User: The target is a DUF2703 domain-containing protein from Chloroflexota.

Target sequence: MDDDHTLQATVPAIDWEALLHDRGIPITLLYDESCPSYKLALEDIHQAIAEEGVRAEITTIRVTTEEQSRWLHFAGSPTILVQGQDIDTPLPGAPRGRTCRAYRLEDGRIAPLPSRETIRRALRAVQAQP

Starting minibinder: SGYLRNFLYIARRVGNMSNEQLLELAEAILEAARENGVTAEQAEGVRILEQLREIYKRRVEEERRRRQ

Structure prediction before any mutation:
């Protein structure tokens, strides 16, 4: 099966350019319920949106199986994607899976959440796109 | 609609998704919409995503028949 064109062939009637023209920033929070820090991540996402003054739409996705985790390339809970891009891209070889994610902060400390500034930078990067 | 746009961006990021994987992604995002009380009547993006789920489901069934 040639998968490179599967999505485009699925919905040829949808105007993909018009759909992607929508100005609301799509944010995805991937989480595993066993790692409770996702609740604070959601609060930080809301605060970052407010501080940047942007329009955004948040979708939360509960990761429930190892198979789902593998094909999503789940880097641990929580994972925050802005326009499908991880706000703090994991290094090659970093642990992956349904585990609690460790973030290295700007000062070198390890935390269960990214800094709010990391979230804000990801939002600003979208706003800077032509 | 944010739900449909999130589906599309994730699918583009993952790349080379099978119909089974596309079905699973659509179902996960539709579950998120249900948990937030967003229905297909309220949001065209949810309605479109439900239609995509049905398309992927039919394709998965067709692929299974061809493989036998």
């Amino acid at each position: 099966m040639d998968d490179d064109h599967t999505l485009q062939a699925t919905v040829p009637a949808i105007d993909w350019e018009a759909l992607l023209h929508d100005r609301g920033i799509p944010i995805t929070l991937l989480y595993d319920e066993s790692c409770p820090s996702y609740k604070l991540a959601l609060e930080d996402i809301h605060q970052a949106i407010a501080e940047e003054g942007v329009r955004a739409e948040i979708t939360t996705i509960r990761v429930t199986t190892e198979e789902q985790s593998r094909w999503l390339h789940f880097a641990g809970s929580p994972t925050i994607l802005v326009q499908g891009q991880d706000i703090d891209t994991p290094l090659p070889g970093a642990p992956r899976g349904r585990t609690c994610r460790a973030y290295r902060l700007e000062d070198g400390r390890i935390a269960p959440l990214p800094s709010r500034e990391t979230i804000r930078r990801a939002l600003r990067a979208v706003q800077a796109q032509p | 609609s944010g739900y449909l746009r999130n589906f599309l961006y994730i699918a583009r990021r993952v790349g080379n998704m099978s119909n089974e994987q596309l079905l699973e992604l659509a179902e996960a995002i539709l579950e998120a919409a249900r948990e937030n009380g967003v229905t297909a009547e309220q949001a065209e993006g949810v309605r479109i995503l439900e239609q995509l789920r049905e398309i992927y489901k039919r394709r998965v069934e067709e692929e299974r028949r061809r493989r036998q």

All structures and binding outcomes here are computed predictions, not measurements.

Should I prioritize Gly2Tyr+Asn6Met+Met17Lys when choosing which binders to make?

Expert: The binder's Gly2 backbone hydrogen-bonds to target Glu57, Asn6 to target Thr28 and Thr59, and Met17 rests against target Trp71. Deprioritize this mutant; predicted binding falls sharply. No reliable bound arrangement emerges. Losing Asn6's hydrogen bonds may matter, but the three effects cannot be separated.

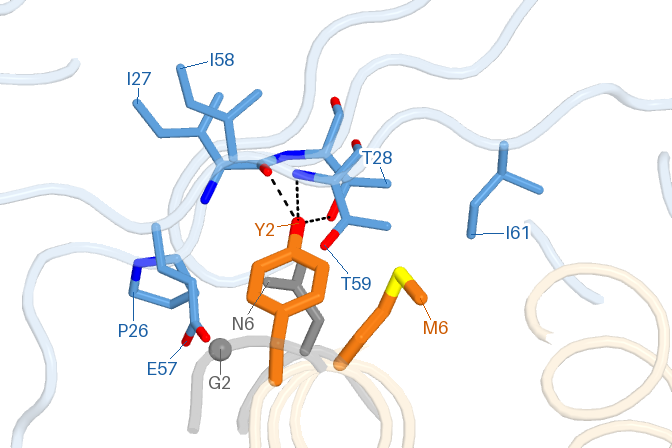
Gly2Tyr and Asn6Met near target Thr28, Glu57 and Thr59, with old side chains gray, new ones orange and target residues blue. Dashes in these pictures mark polar contacts in a single prediction; a bond that most other predictions lack is treated as absent in the text.

User: Binder Glu63 has no stable target contact. Glu63Tyr would impair recognition: true?

Expert: Not true; predicted recognition stays steady. Tyrosine finds no partner either. The binder shifts, with Arg13 hydrogen-bonding to the backbone of target Leu72 and His73 and Val14 meeting target Leu72, to no net benefit.

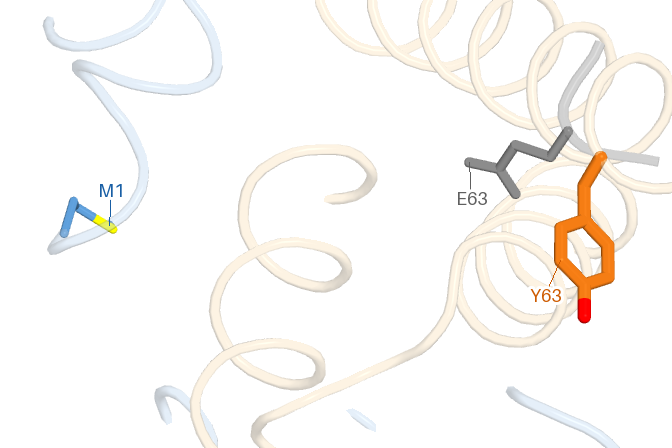
Glu63Tyr, shown with target Met1.

User: Binder Ile55, in helix 3, touches target Thr10. Is Ile55Val a gain-of-affinity substitution?

Expert: No, predicted affinity is essentially unchanged. The shorter valine loses that contact, suggesting it contributes little.

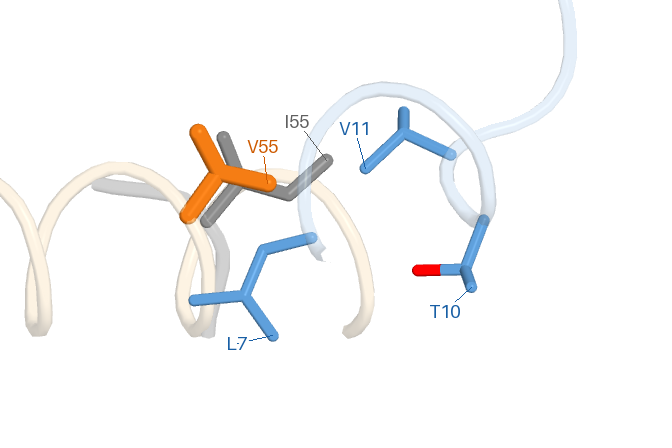
Ile55Val with target Leu7, Thr10 and Val11.

User: Binder Ala11, in helix 1, makes no lasting contact. Is Ala11Val an improvement or a regression?

Expert: A predicted improvement, and it becomes the working design. Valine has no consistent contact here either, but binder Arg13 gains a hydrogen bond to the target's His73 backbone. The added bulk may act indirectly, adjusting how the helix sits.

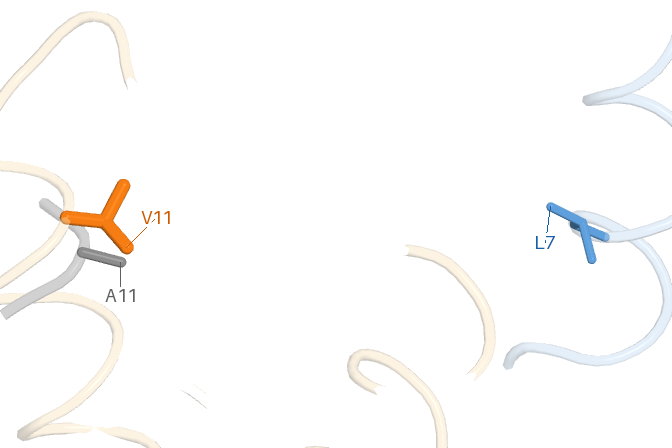
Ala11Val with target Leu7.

User: Besides that bond, binder Arg13 touches target Leu81, while binder Glu24 lies against target Gln68 and Trp71. Arg13Asn+Glu24Lys: good idea or bad idea?

Expert: Bad idea; modelled binding drops steeply. Asn13 hydrogen-bonds to target Gln85 and the Gly84 backbone, and Lys24 forms a salt bridge with target Glu67, but binder Val14 loses target Trp71. The new polar contacts may not repay the lost packing.

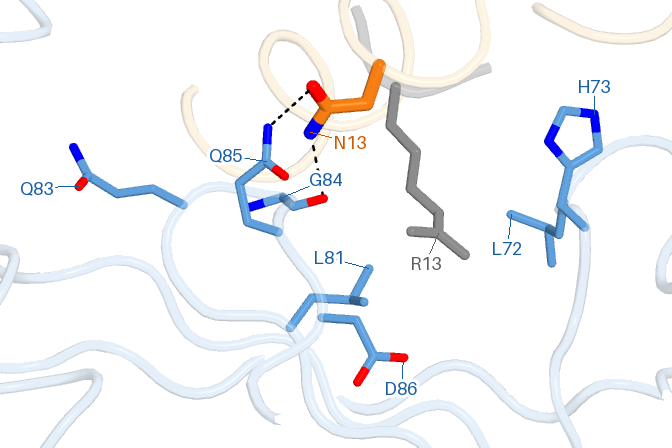
Arg13Asn with target His73, Leu81, Gly84 and Gln85.

User: Binder Val14 contacts target Trp71, and Ala32 only grazes target Thr59 and Thr60. Would Val14Ile+Ala32Asp be worth keeping?

Expert: Yes, predicted binding improves, and both join the working design. Ile14 reaches target Trp71 and Leu72. Asp32 sits against both threonines and hydrogen-bonds to Thr60's backbone and side chain, while binder Ile48 picks up target Ile14. Fuller hydrophobic packing and a polar anchor on the target's strand could each contribute.

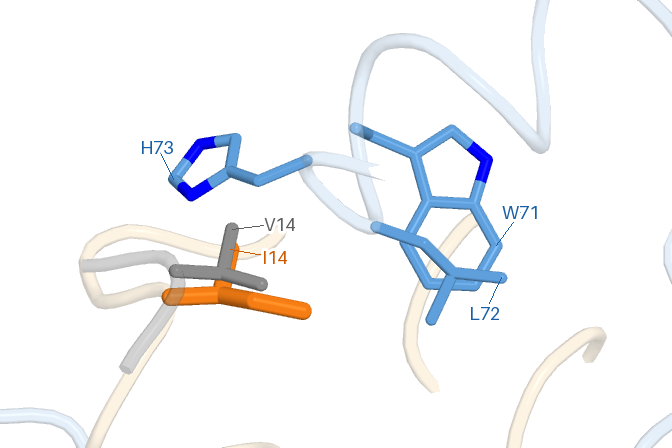
Val14Ile with target Trp71, Leu72 and His73.

User: Binder Gly45, in helix 3, has no regular target partner. Should I prioritize Gly45Gln?

Expert: No, deprioritize it; computed binding falls. Glutamine just brushes target Leu19, and binder Glu24 gains contact with target Gln68. These contacts do not explain the decline.

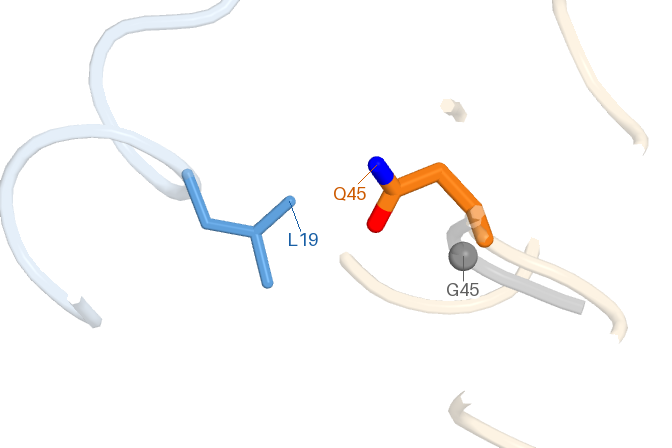
Gly45Gln with target Leu19.

User: Binder Arg5 salt-bridges target Asp22, touches Pro26 and hydrogen-bonds to the target backbone at Leu19, Asp22 and Gly24. Binder Tyr9 meets target Pro26 and Gln83, and Asp32 holds target Thr59 and Thr60. Arg5Asn+Tyr9His+Asp32Thr would impair recognition: true?

Expert: True, predicted recognition is severely impaired. Asn5 retains only target Pro26, and binder Tyr3 loses target Thr59. His9 and Thr32 hydrogen-bond to the target backbone at Gln83 and Thr60, respectively. Dismantling arginine's network is a plausible cause, though not an isolated one.

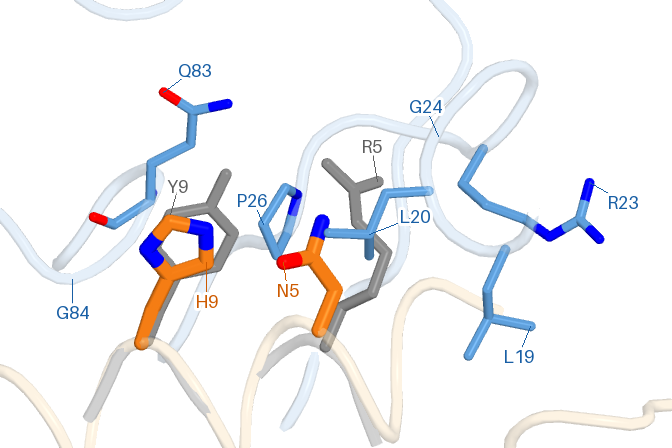
Arg5Asn and Tyr9His with target Leu19, Gly24, Pro26 and Gln83.

User: Binder Glu24 leans on and hydrogen-bonds to target Trp71, and Tyr56 skims target Leu7. Does Glu24Lys+Tyr56Phe gain affinity?

Expert: No, expected affinity is about the same. Lys24 stays against Trp71 and salt-bridges target Glu67, while Phe56 settles onto Leu7. Binder Glu20 now lies near Glu67 too, so repulsion may offset the gains.

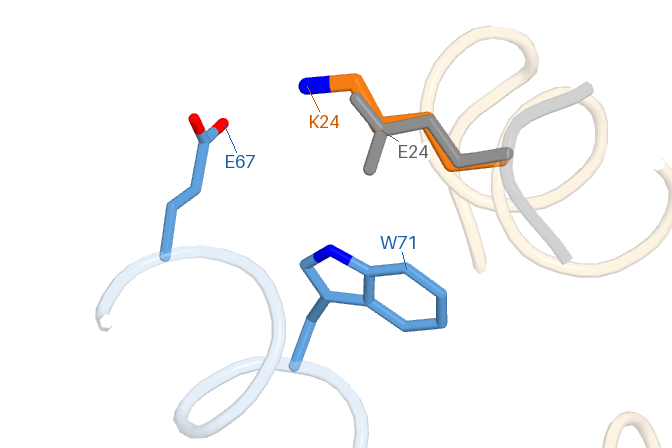
Glu24Lys with target Glu67 and Trp71.

User: Asp32Leu replaces the binder's hydrogen-bonding partner for target Thr60. Is it an improvement or a regression over the working design?

Expert: A large predicted regression, with no dependable placement of the binder. Leucine's side chain cannot make those bonds and, unlike the original alanine, may be too bulky beside the strand.

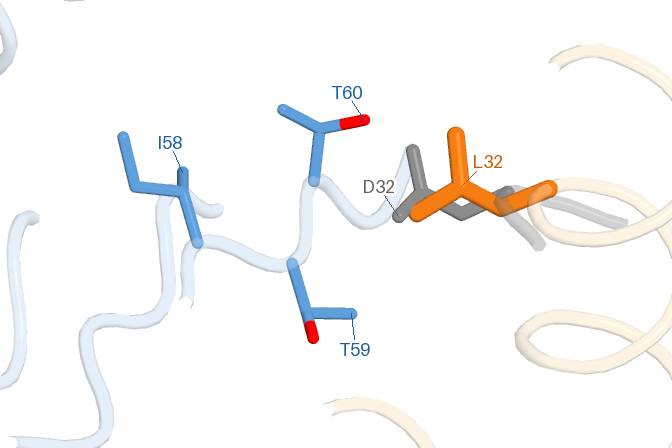
Asp32Leu with target Ile58, Thr59 and Thr60.

User: Binder Leu8 touches target Leu7 and Trp16, Glu24 bonds to target Trp71, and Asp32 to target Thr60. Leu8Ile+Glu24Trp+Asp32Ser: good idea or bad?

Expert: Neither, really; predicted binding holds steady. Ile8 adds target Leu20, Trp24 spreads across target Ile61, Gln68, Trp71 and Leu72, and binder Ser32 and Asn36 hydrogen-bond to Thr60. However, binder Ile14, Met17 and Leu25 all lose Trp71, so the large ring may merely trade one set of contacts for another.

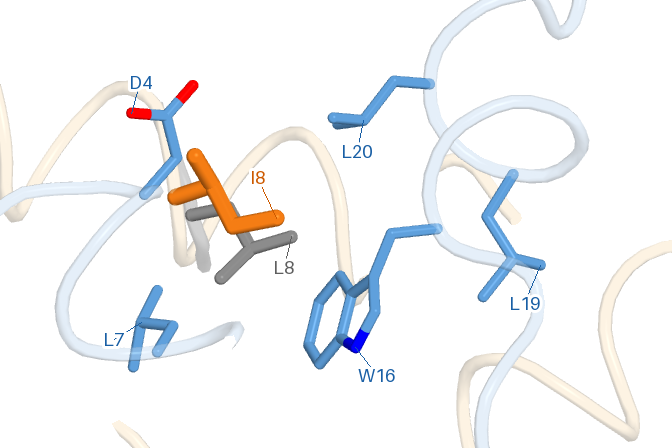
Leu8Ile with target Leu7, Trp16 and Leu20.

User: Binder Leu8 rests on target Leu7 and Trp16, while Arg59 lightly contacts target Thr10. Would Leu8Ile+Arg59Gly be worth keeping?

Expert: No, modelled binding declines greatly. Ile8 only grazes target Trp16 and Leu20, Gly59 has no partner, and binder Leu4 and Arg5 lose target Leu19. Since Ile8 is tolerated in the previous mutant, glycine may be destabilizing helix 3, though that is not tested alone.

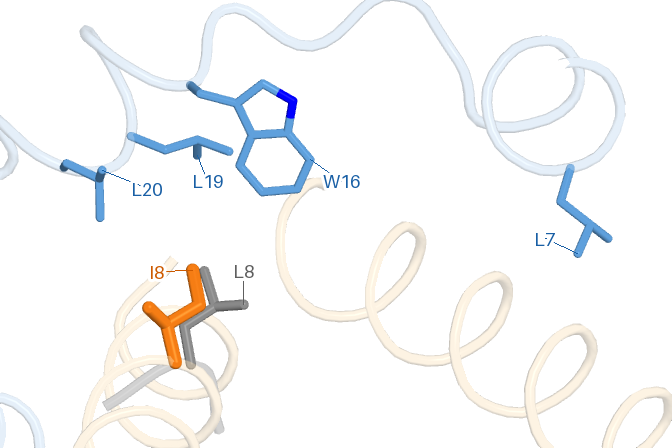
Leu8Ile with target Leu7, Trp16, Leu19 and Leu20.

User: Binder Gly15, in a loop, brushes target Asp3, Asp32 holds target Thr59 and Thr60, and Ile48 meets target Ile14. Should I prioritize Gly15Tyr+Asp32Ser+Ile48Tyr?

Expert: No; predicted binding falls a long way. Ser32 preserves the Thr60 hydrogen bonds but not the packing, and neither tyrosine engages the target. The loop may need glycine's flexibility, or a ring may fit poorly at position 48.

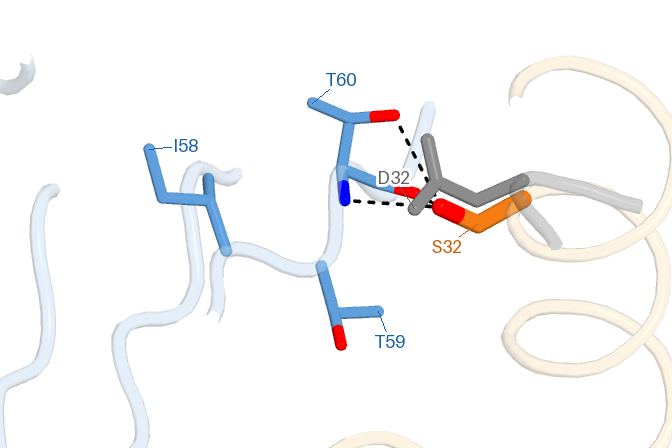
Asp32Ser with target Ile58, Thr59 and Thr60.

User: Binder Glu24 contacts target Trp71, whereas Ala43 and Gly45 lack stable partners. Glu24Lys+Ala43Ser+Gly45Gln would impair recognition: true?

Expert: Not true; recognition is predicted to improve, and all three enter the working design. Lys24 salt-bridges target Glu67 while keeping Trp71, Gln45 lies against target Leu19, and Ser43, in a loop, makes no lasting contact. Charge pairing and extra packing may help, but context seems decisive: Gly45Gln alone is unfavorable, and earlier Lys24 combinations bring no gain.

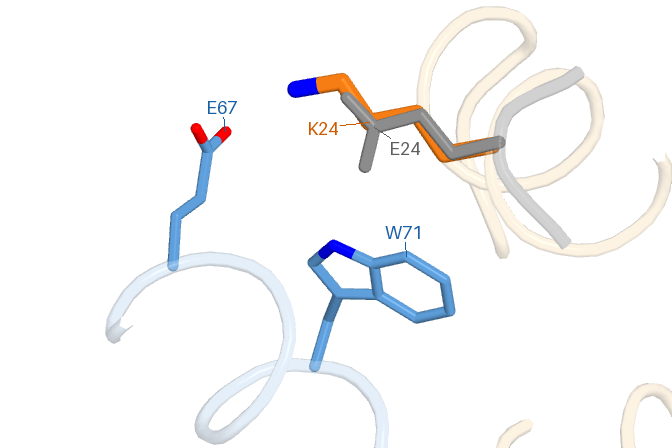
Glu24Lys with target Glu67 and Trp71.

User: Binder Arg5 now salt-bridges target Asp22 and Glu57, Leu25 touches target Trp71, and Tyr56 skims target Leu7. Does Arg5Thr+Leu25Ala+Tyr56Val gain affinity?

Expert: No, it greatly reduces predicted affinity, leaving no convincing complex. Shrinking all three side chains probably sacrifices both salt bridges and packing, in unknown proportions.

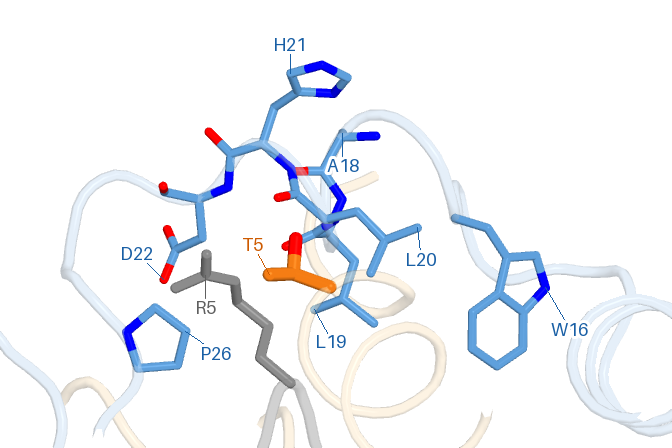
Arg5Thr, overlaid on the working design's pose, with target Leu19, Asp22 and Pro26.

User: Arg5Asn+Leu25Pro replaces the same binder partners of target Asp22, Glu57 and Trp71. Improvement or regression?

Expert: A major regression in predicted binding, and the binder's position is uncertain. Asparagine lacks arginine's reach and charge, and proline may disrupt helix 2; either could suffice.

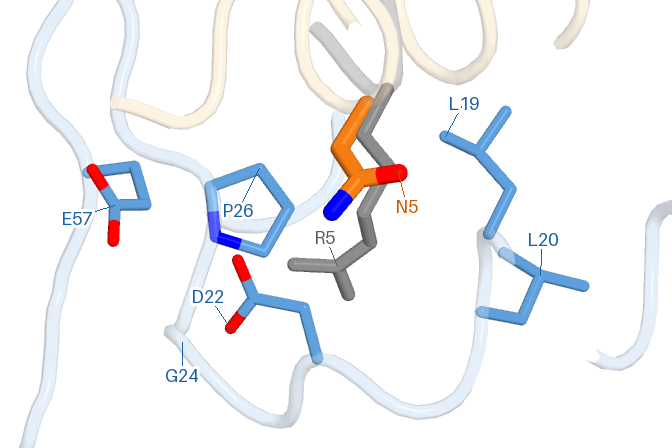
Arg5Asn with target Leu19, Asp22, Pro26 and Glu57.

User: Binder Met17 touches target Trp71, and Asp32 holds target Thr59 and Thr60. Met17Arg+Asp32Asn: good idea or bad?

Expert: Neither; computed binding stays level. Arg17 loses Trp71, Asn32 reproduces aspartate's contacts, and binder Arg13 gains a hydrogen bond to the target's Leu72 backbone. This suggests that hydrogen bonding matters more than charge at position 32.

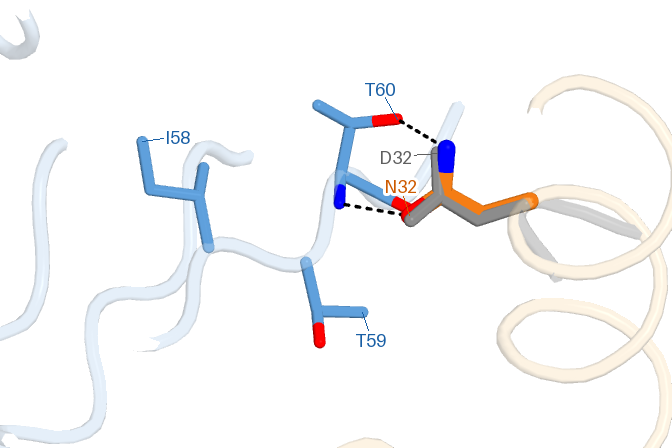
Asp32Asn with target Ile58, Thr59 and Thr60.

User: Binder Tyr3 rests against target Thr59, and binder Ile14 against target Trp71 and Leu72. Would Tyr3Phe+Ile14Arg be worth keeping?

Expert: No, predicted binding declines. Phe3 scarcely reaches Thr59. Arg14 contacts target Leu72 and His73, bonding to Leu72's backbone, but leaves Trp71. Binder Val11 and Arg13 also lose target Asp3 and Leu81, respectively. The lost packing probably outweighs the new bond.

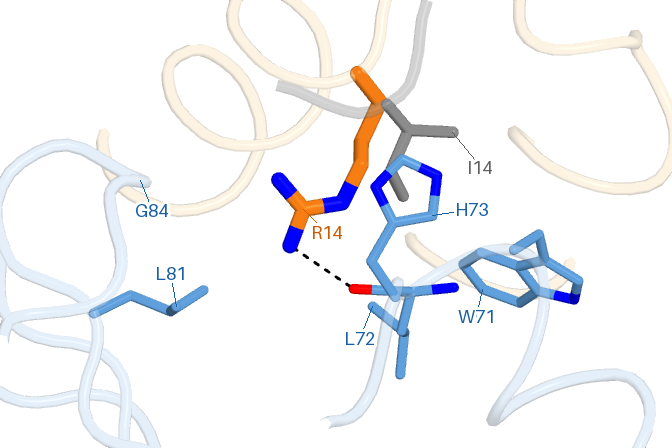
Ile14Arg with target Trp71, Leu72, His73 and Leu81.

User: Which design comes out best, and what does this target want from a binder?

Expert: The best carries Ala11Val+Val14Ile+Glu24Lys+Ala32Asp+Ala43Ser+Gly45Gln. It is predicted to bind far better than the start, with a confidently modelled interface.

Final sequence: SGYLRNFLYIVRRIGNMSNEQLLKLAEAILEDARENGVTAEQSEQVRILEQLREIYKRRVEEERRRRQ

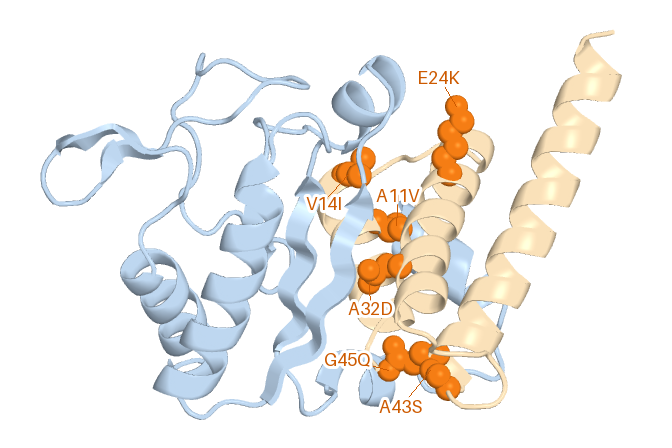
The whole final complex, target pale blue and binder pale orange, with side chains that differ from the start as orange spheres.

The predictions favor polar anchors on the binder: arginine at 5 for target Asp22, Glu57 and nearby backbone, asparagine at 6 for target Thr28 and Thr59, and a compact hydrogen-bonding residue, such as aspartate or asparagine, at 32 for target Thr60. Support for positions 5 and 6 rests on contacts and combined substitutions.

They also favor hydrophobic side chains at binder positions 14 and 25 around target Trp71, and at 8, 48 and 52 against the target's N-terminal region. Valine at binder position 11 helps by itself, whereas Lys24, facing target Glu67, appears in a gain only together with Ser43 and Gln45.

They disfavor leucine at 32, Gln45 alone, and combinations that shorten Arg5 or Arg13, put arginine at 14, place tyrosines at 15 and 48, or risk the binder's helices with proline at 25 or glycine at 59.